The starting design was a 79-residue minibinder that rested its second and third helices against a methionine-rich surface of its target, a bacterial SCP2 domain-containing protein.

Target sequence: MSMAETCEESLKEMHKSFKSEIAGNLNATYLFDVSGPGGGKWTLSINDGKCELKEGVQGTSSVTISISSQDWLAIHKGKLNSQMAFMMGKLRVAGDMGLAMKLQSMFPGPA

Starting binder: SYRRRIEELLEEIREIIEEFRRKRRRRRRRGNEEDEAELTSELLEAFRALFRKYARKYHDESEELAQLLYREYQRVVLA

Backbone model:
Amino acid sequence: MSMAETCEESLKEMHKSFKSEIAGNLNATYLFDVSGPGGGKWTLSINDGKCELKEGVQGTSSVTISISSQDWLAIHKGKLNSQMAFMMGKLRVAGDMGLAMKLQSMFPGPA
Amino acid sequence: SYRRRIEELLEEIREIIEEFRRKRRRRRRRGNEEDEAELTSELLEAFRALFRKYARKYHDESEELAQLLYREYQRVVLA
Repeated sequence: MSMAETCEESLKEMHKSFKSEIAGNLNATYLFDVSGPGGGKWTLSINDGKCELKEGVQGTSSVTISISSQDWLAIHKGKLNSQMAFMMGKLRVAGDMGLAMKLQSMFPGPA
Repeated sequence: SYRRRIEELLEEIREIIEEFRRKRRRRRRRGNEEDEAELTSELLEAFRALFRKYARKYHDESEELAQLLYREYQRVVLA
């Protein structure tokens, strides 16, 4: 079970899980728009096998992922299945859906 | 029976996918490929409606249903 207690901690853990070999030469920018207590905006930039996480909106994003802080932490802790969250409308995606779907494979979570 | 309900679900999924593919072929024939975002949103909403219909009745299998619908959505959209 993840030790993260805040959205910021969980996003940093996700960033550490980055699988550069799966990303290859991908260039993409993901905006995480987390609502509710402890939420905020974070930008995840992937460029040529490197991954950067910064607080706030950093330029134009290829994909925006919108979710509540409670649901984000529930997914991170394994209490809510991400595909269920997607089908329930709790996890919302705007922009390039193909890039959004690649996110899961590049960040499989802490092993 | 349980098996019969699964067969009904799969048939509904097939019909939704075929309608999406029919609409996508028509738009591609007319050169309106930039409008496909609306089609993929419609497909997603149709799958969400199926999820709501069957998940309430079969709560213990709702994760499996979500995974099935997600994989079918991914396969169809990325094809």

From helix 2, the binder's L44, R48 and F51 covered the target's F86, M87 and M88. Along helix 3, binder residues from E63 to L78 followed a strip running from the target's N81 and M84 to its M97 and M101. Every structure and binding outcome here came from computation, not experiment. Each round mutated the best design so far, called the reference.

Round 1 tried R48L/E63L. R48 had hydrogen-bonded to the backbone of target F86 and leaned on M87, while E63 lay against target N81 and M84. The pair's predicted affinity trailed the reference's by a wide margin. No reliable bound arrangement emerged, and this round alone could not say which mutation was responsible.

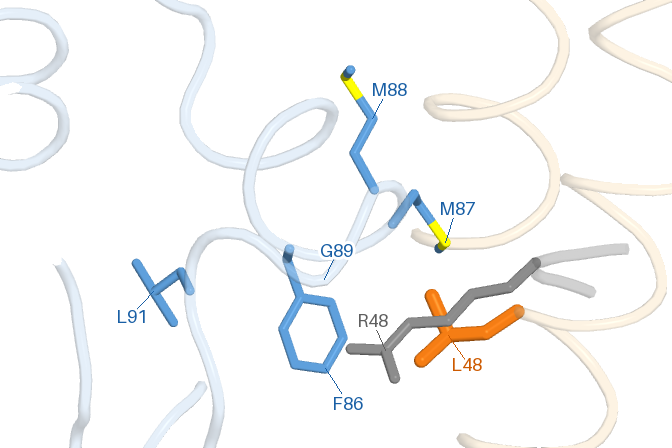
R48L is shown with the old side chain in gray, the new one in orange, and target F86, M87, M88, G89 and L91 in blue. Only one of the repeated predictions is pictured each time, with dashes for its possible hydrogen bonds; the discussion ignores those that don't recur across predictions.

Round 2 made T40H, at a helix 2 position with no lasting target contact. With histidine there, computed affinity held. H40 found no steady partner either, which probably explains the indifference.

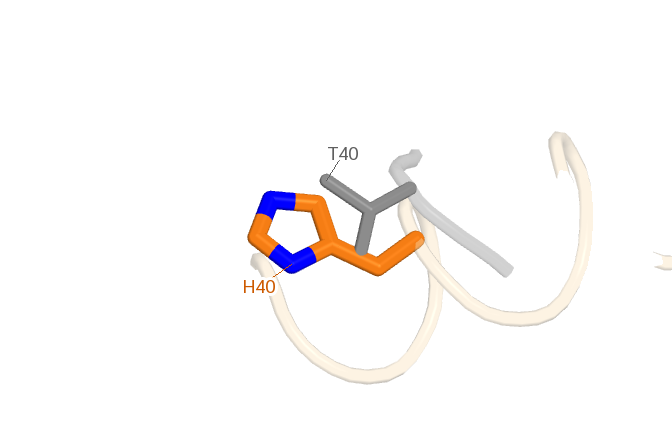
T40H is shown with no target residue near enough to draw.

Round 3 combined F51L/A66L. F51 had sat against target M87 and M88, and A66 against M84 and M87. The combination was a setback for predicted binding. L51 only grazed M87, while L66 kept alanine's partners. Other binder residues picked up contacts with M87, but L69 lost it and E63 left target N81. Lost aromatic packing, crowding at position 66, or both could be to blame.

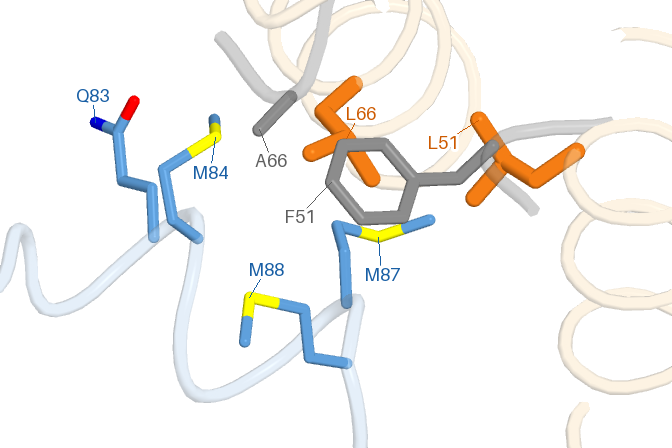
F51L/A66L is shown beside target Q83, M84, M87 and M88.

Round 4 tested Q67L, replacing a glutamine that just brushed target N81 and Q83. The variant kept its modelled affinity. Leucine settled against Q83, but a greasy contact with a polar side chain apparently added little.

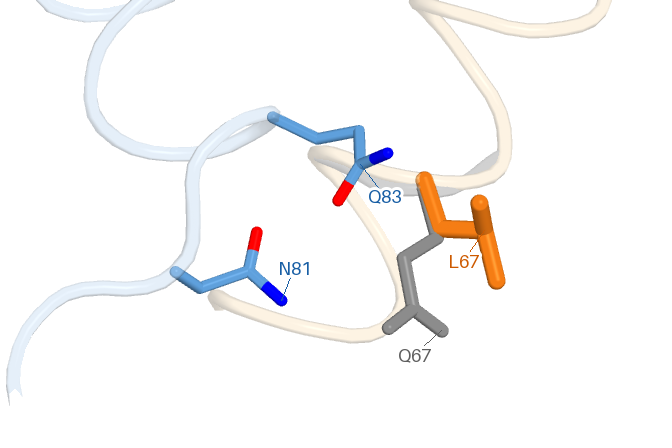
Q67L appears next to target N81 and Q83.

Round 5 took R48L alone, removing the arginine that engaged target M87 and the F86 backbone. The binder's predicted grip loosened sharply, and again it could not be placed with confidence. This mutation was therefore enough to cause a loss like that in round 1. Leucine's side chain cannot donate a hydrogen bond, so the arginine's bond was probably an anchor.

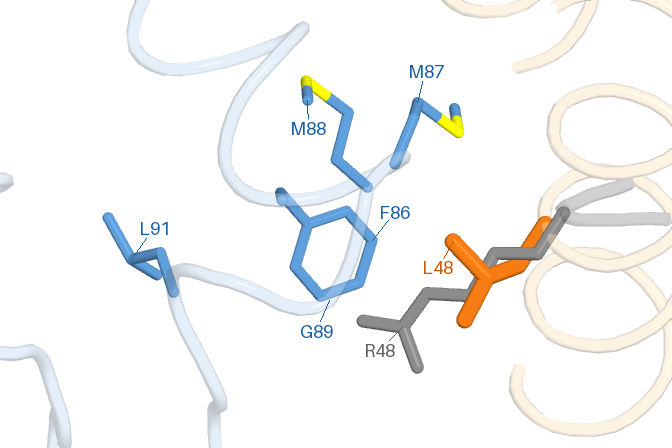
R48L is shown among target F86, M87, M88, G89 and L91.

Round 6 introduced A66G, deleting a methyl group that nestled against target M84 and M87. Modelling suggested that this hindered recognition. Glycine only skimmed target Q83 and M87, and binder Y73 lost target M97, although R48 gained a bond to the M87 backbone. The methyl likely filled a small space, and glycine may also have made helix 3 less stable.

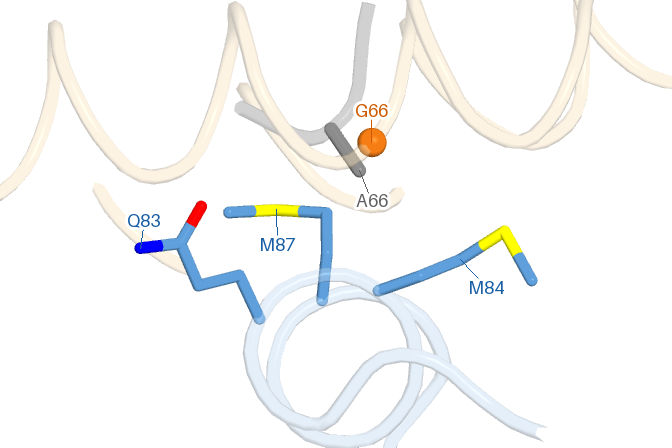
A66G is drawn with target Q83, M84 and M87.

Round 7 tried L69E, at a leucine resting on target M87. Expected affinity fell far below that of the reference. No dependable complex was found, plausibly because burying a charge against methionine costs the carboxylate its water and offers no partner in return.

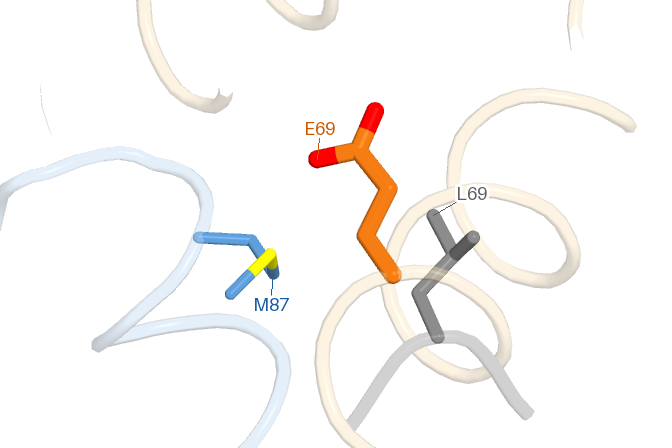
L69E is shown beside target M87.

Round 8 made E63D, shortening the side chain that lay along target N81 and M84. With aspartate in place, predicted affinity fell. D63 hardly reached either residue. Since the charge was unchanged, length seemed to be what mattered.

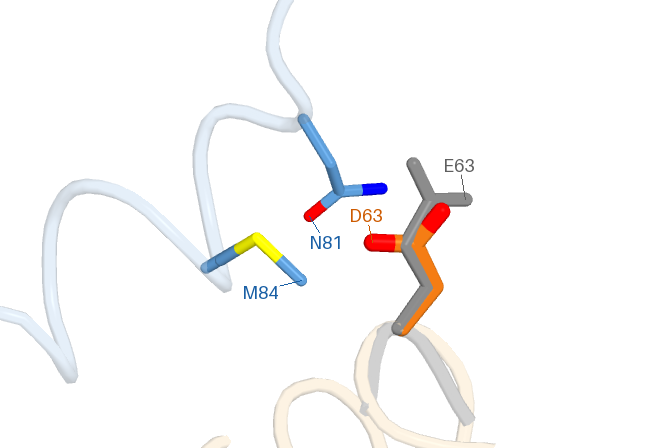
E63D appears with target N81 and M84.

Round 9 paired A37N/T40H, at two positions lacking steady target contacts. Together they improved predicted binding and became the new reference. N37 lightly touched target G95, D96 and M97, and H40 now pressed against M97, as did binder V77. Hydrogen bonds also appeared from E63 to target N81 and from Q74 to the target's M101 backbone. Because T40H alone had been neutral, N37 seemed to make the difference, perhaps by seating this end of helix 2. Whether it needed H40 was untested.

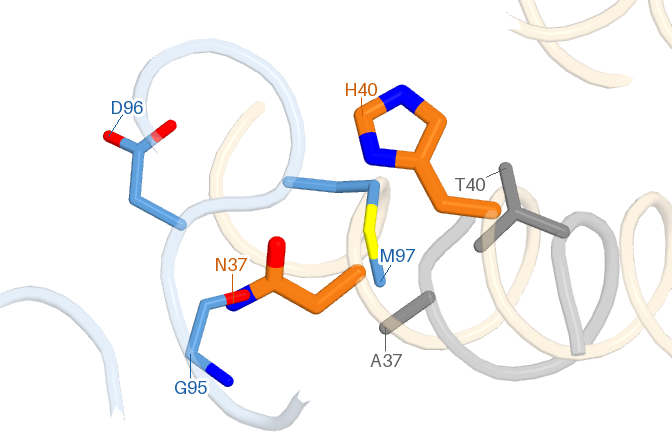
A37N/T40H is shown near target G95, D96 and M97.

Round 10 put Q74K into that new reference, where the glutamine both touched target M101 and bonded to its backbone. The variant retained its computed affinity. Lysine kept the packing without the hydrogen bond, suggesting that this bond contributed little.

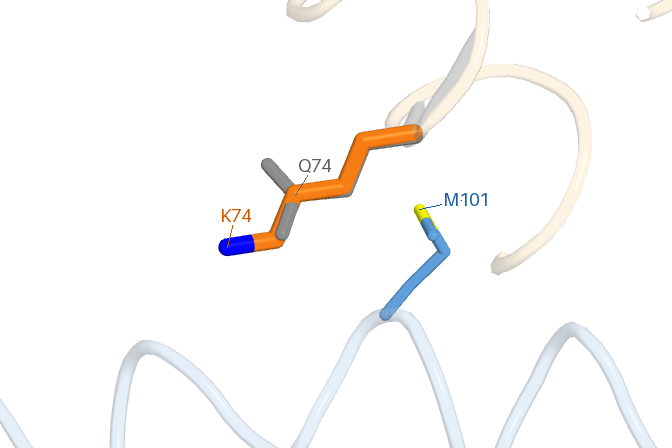
Q74K is drawn beside target M101.

Round 11 tested N37G, removing the side chain that brushed target G95, D96 and M97. The modelled grip loosened greatly. G37 made no lasting contact, H40 and V77 both came away from M97, and Q74 lost its backbone bond. As with alanine here, H40 went unengaged, which supported a positioning role for asparagine. Glycine's flexibility may have added to the cost.

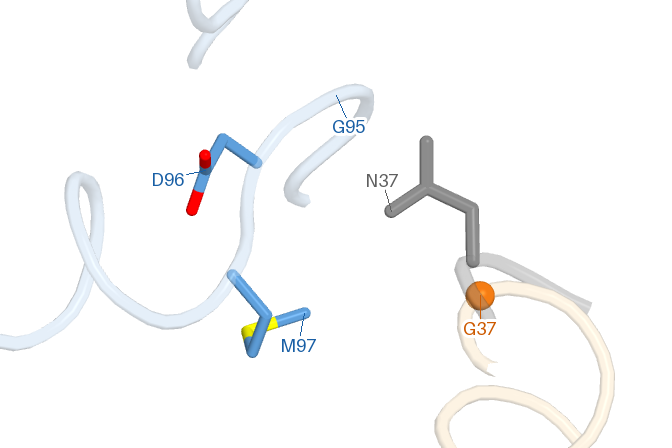
N37G appears with target G95, D96 and M97.

Round 12 introduced Y73F, at a ring lying among target F86, M97 and M101. The model suggested enhanced recognition, and the mutation joined A37N/T40H in the reference. F73 kept the same partners, while binder V77 gained contact with M101. Dropping the hydroxyl probably suited this oily patch, where a polar group is costly to bury.

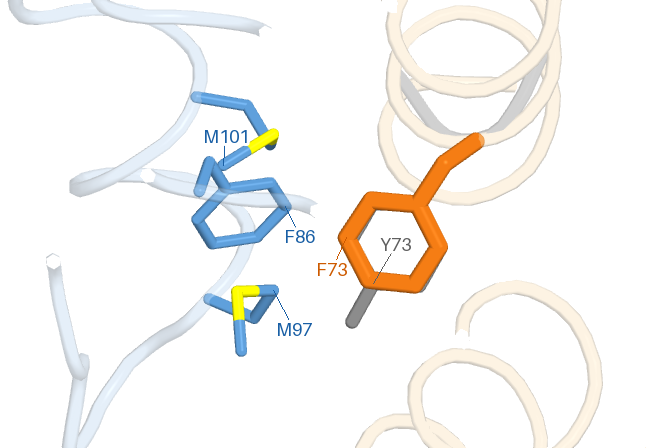
Y73F is shown among target F86, M97 and M101.

Round 13 combined Y70H/Q74K. Y70 had contacted target Q83, F86 and M101, and Q74 had touched and hydrogen-bonded to M101. Predicted affinity roughly equalled the reference's. H70 and V77 lost M101, and K74 touched it without the bond. Meanwhile binder S62 and E63 met target M84, and A66 met Q83, so gains and losses may have cancelled.

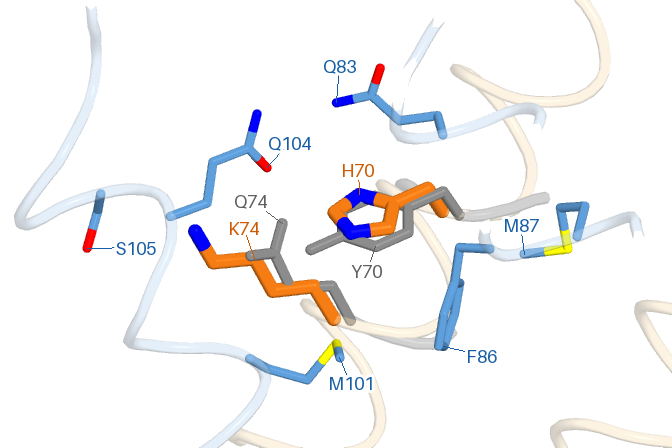
Y70H/Q74K is drawn with target Q83, F86, M87, M101, Q104 and S105.

Round 14 took Y70H alone, shrinking the ring that spanned target Q83, F86 and M101. Computed affinity again held. Histidine kept Q83 and F86 but not M101, and the same new contacts formed at binder S62, E63 and A66. A small shift in seating may have compensated for the shorter reach.

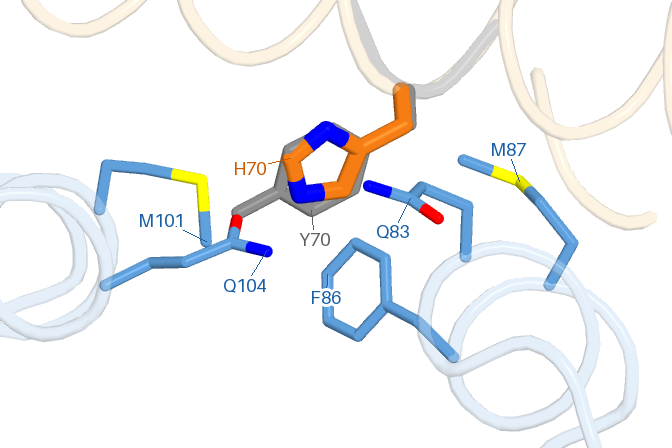
Y70H appears beside target Q83, F86, M87, M101 and Q104.

Round 15 tried Q67R, at the glutamine skimming target N81 and Q83. It was a neutral change for predicted binding. Arginine touched them just as faintly, although binder S62 and E63 gained target M84. As with leucine, the position seemed too peripheral to matter much.

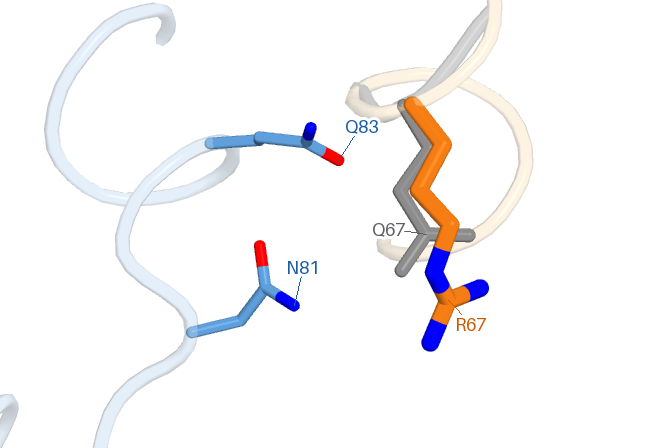
Q67R is shown next to target N81 and Q83.

Round 16 paired E63Q/A66I. E63 had touched and hydrogen-bonded to target N81, while A66 sat against M84 and M87. The variant lost modelled affinity. Q63 traded N81 for M84, and I66 kept alanine's partners. Binder F51 came off M84 and M87, and R48 swapped its backbone bond with target L91 for one with M87. Isoleucine may have wedged the surfaces apart, but that could not be separated from the loss of the N81 bond.

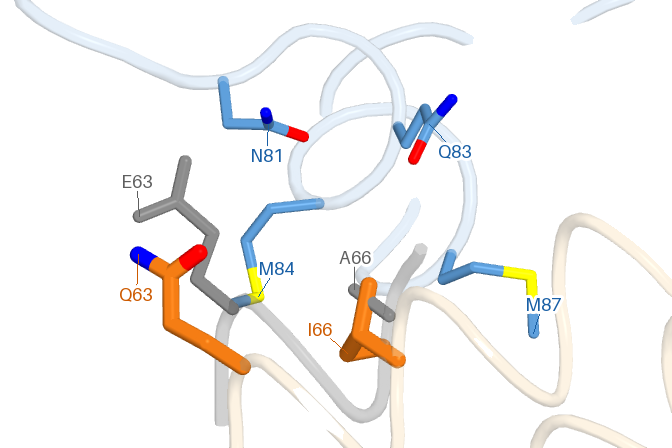
E63Q/A66I is drawn with target N81, Q83, M84 and M87.

The best design overall was the one from round 12, carrying A37N/T40H/Y73F. It was predicted to bind far better than the start, with a confidently modelled interface.

Final binder: SYRRRIEELLEEIREIIEEFRRKRRRRRRRGNEEDENELHSELLEAFRALFRKYARKYHDESEELAQLLYREFQRVVLA

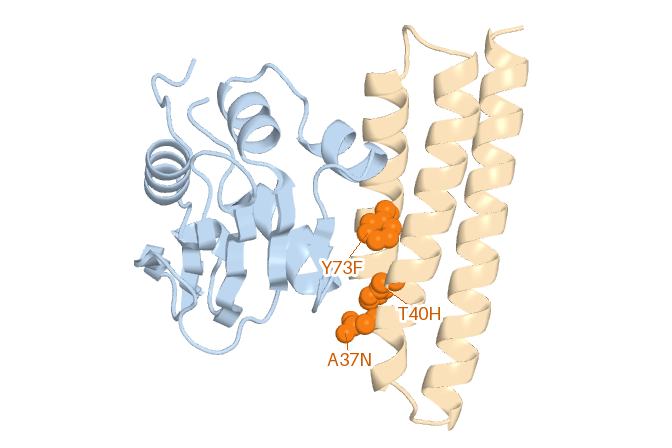
The whole final complex is shown with the target in pale blue, the binder in pale orange and the side chains changed by A37N/T40H/Y73F as orange spheres.

For this target, the predictions favor a hydrophobic face held in register by a few polar side chains. Binder L44, F51, A66, L69 and F73 cover the target's F86 and surrounding methionines, with V77 and L78 extending the cover around M101. Position 73 does better with phenylalanine than tyrosine, and alanine is the safest choice at 66. Among the polar residues, the predictions favor arginine at 48 to bond with the backbone of target F86 and L91, glutamate at 63 to reach target N81, and asparagine at 37 alongside histidine at 40 near target M97.

Binder positions 67, 70 and 74 tolerated the replacements tried, without predicted gain. The changes to avoid are leucine at 48, a negative charge at 69, a shorter acid at 63 and glycine at 37 or 66. Bulky residues at 66 also look risky, though they were tested only alongside F51L or E63Q.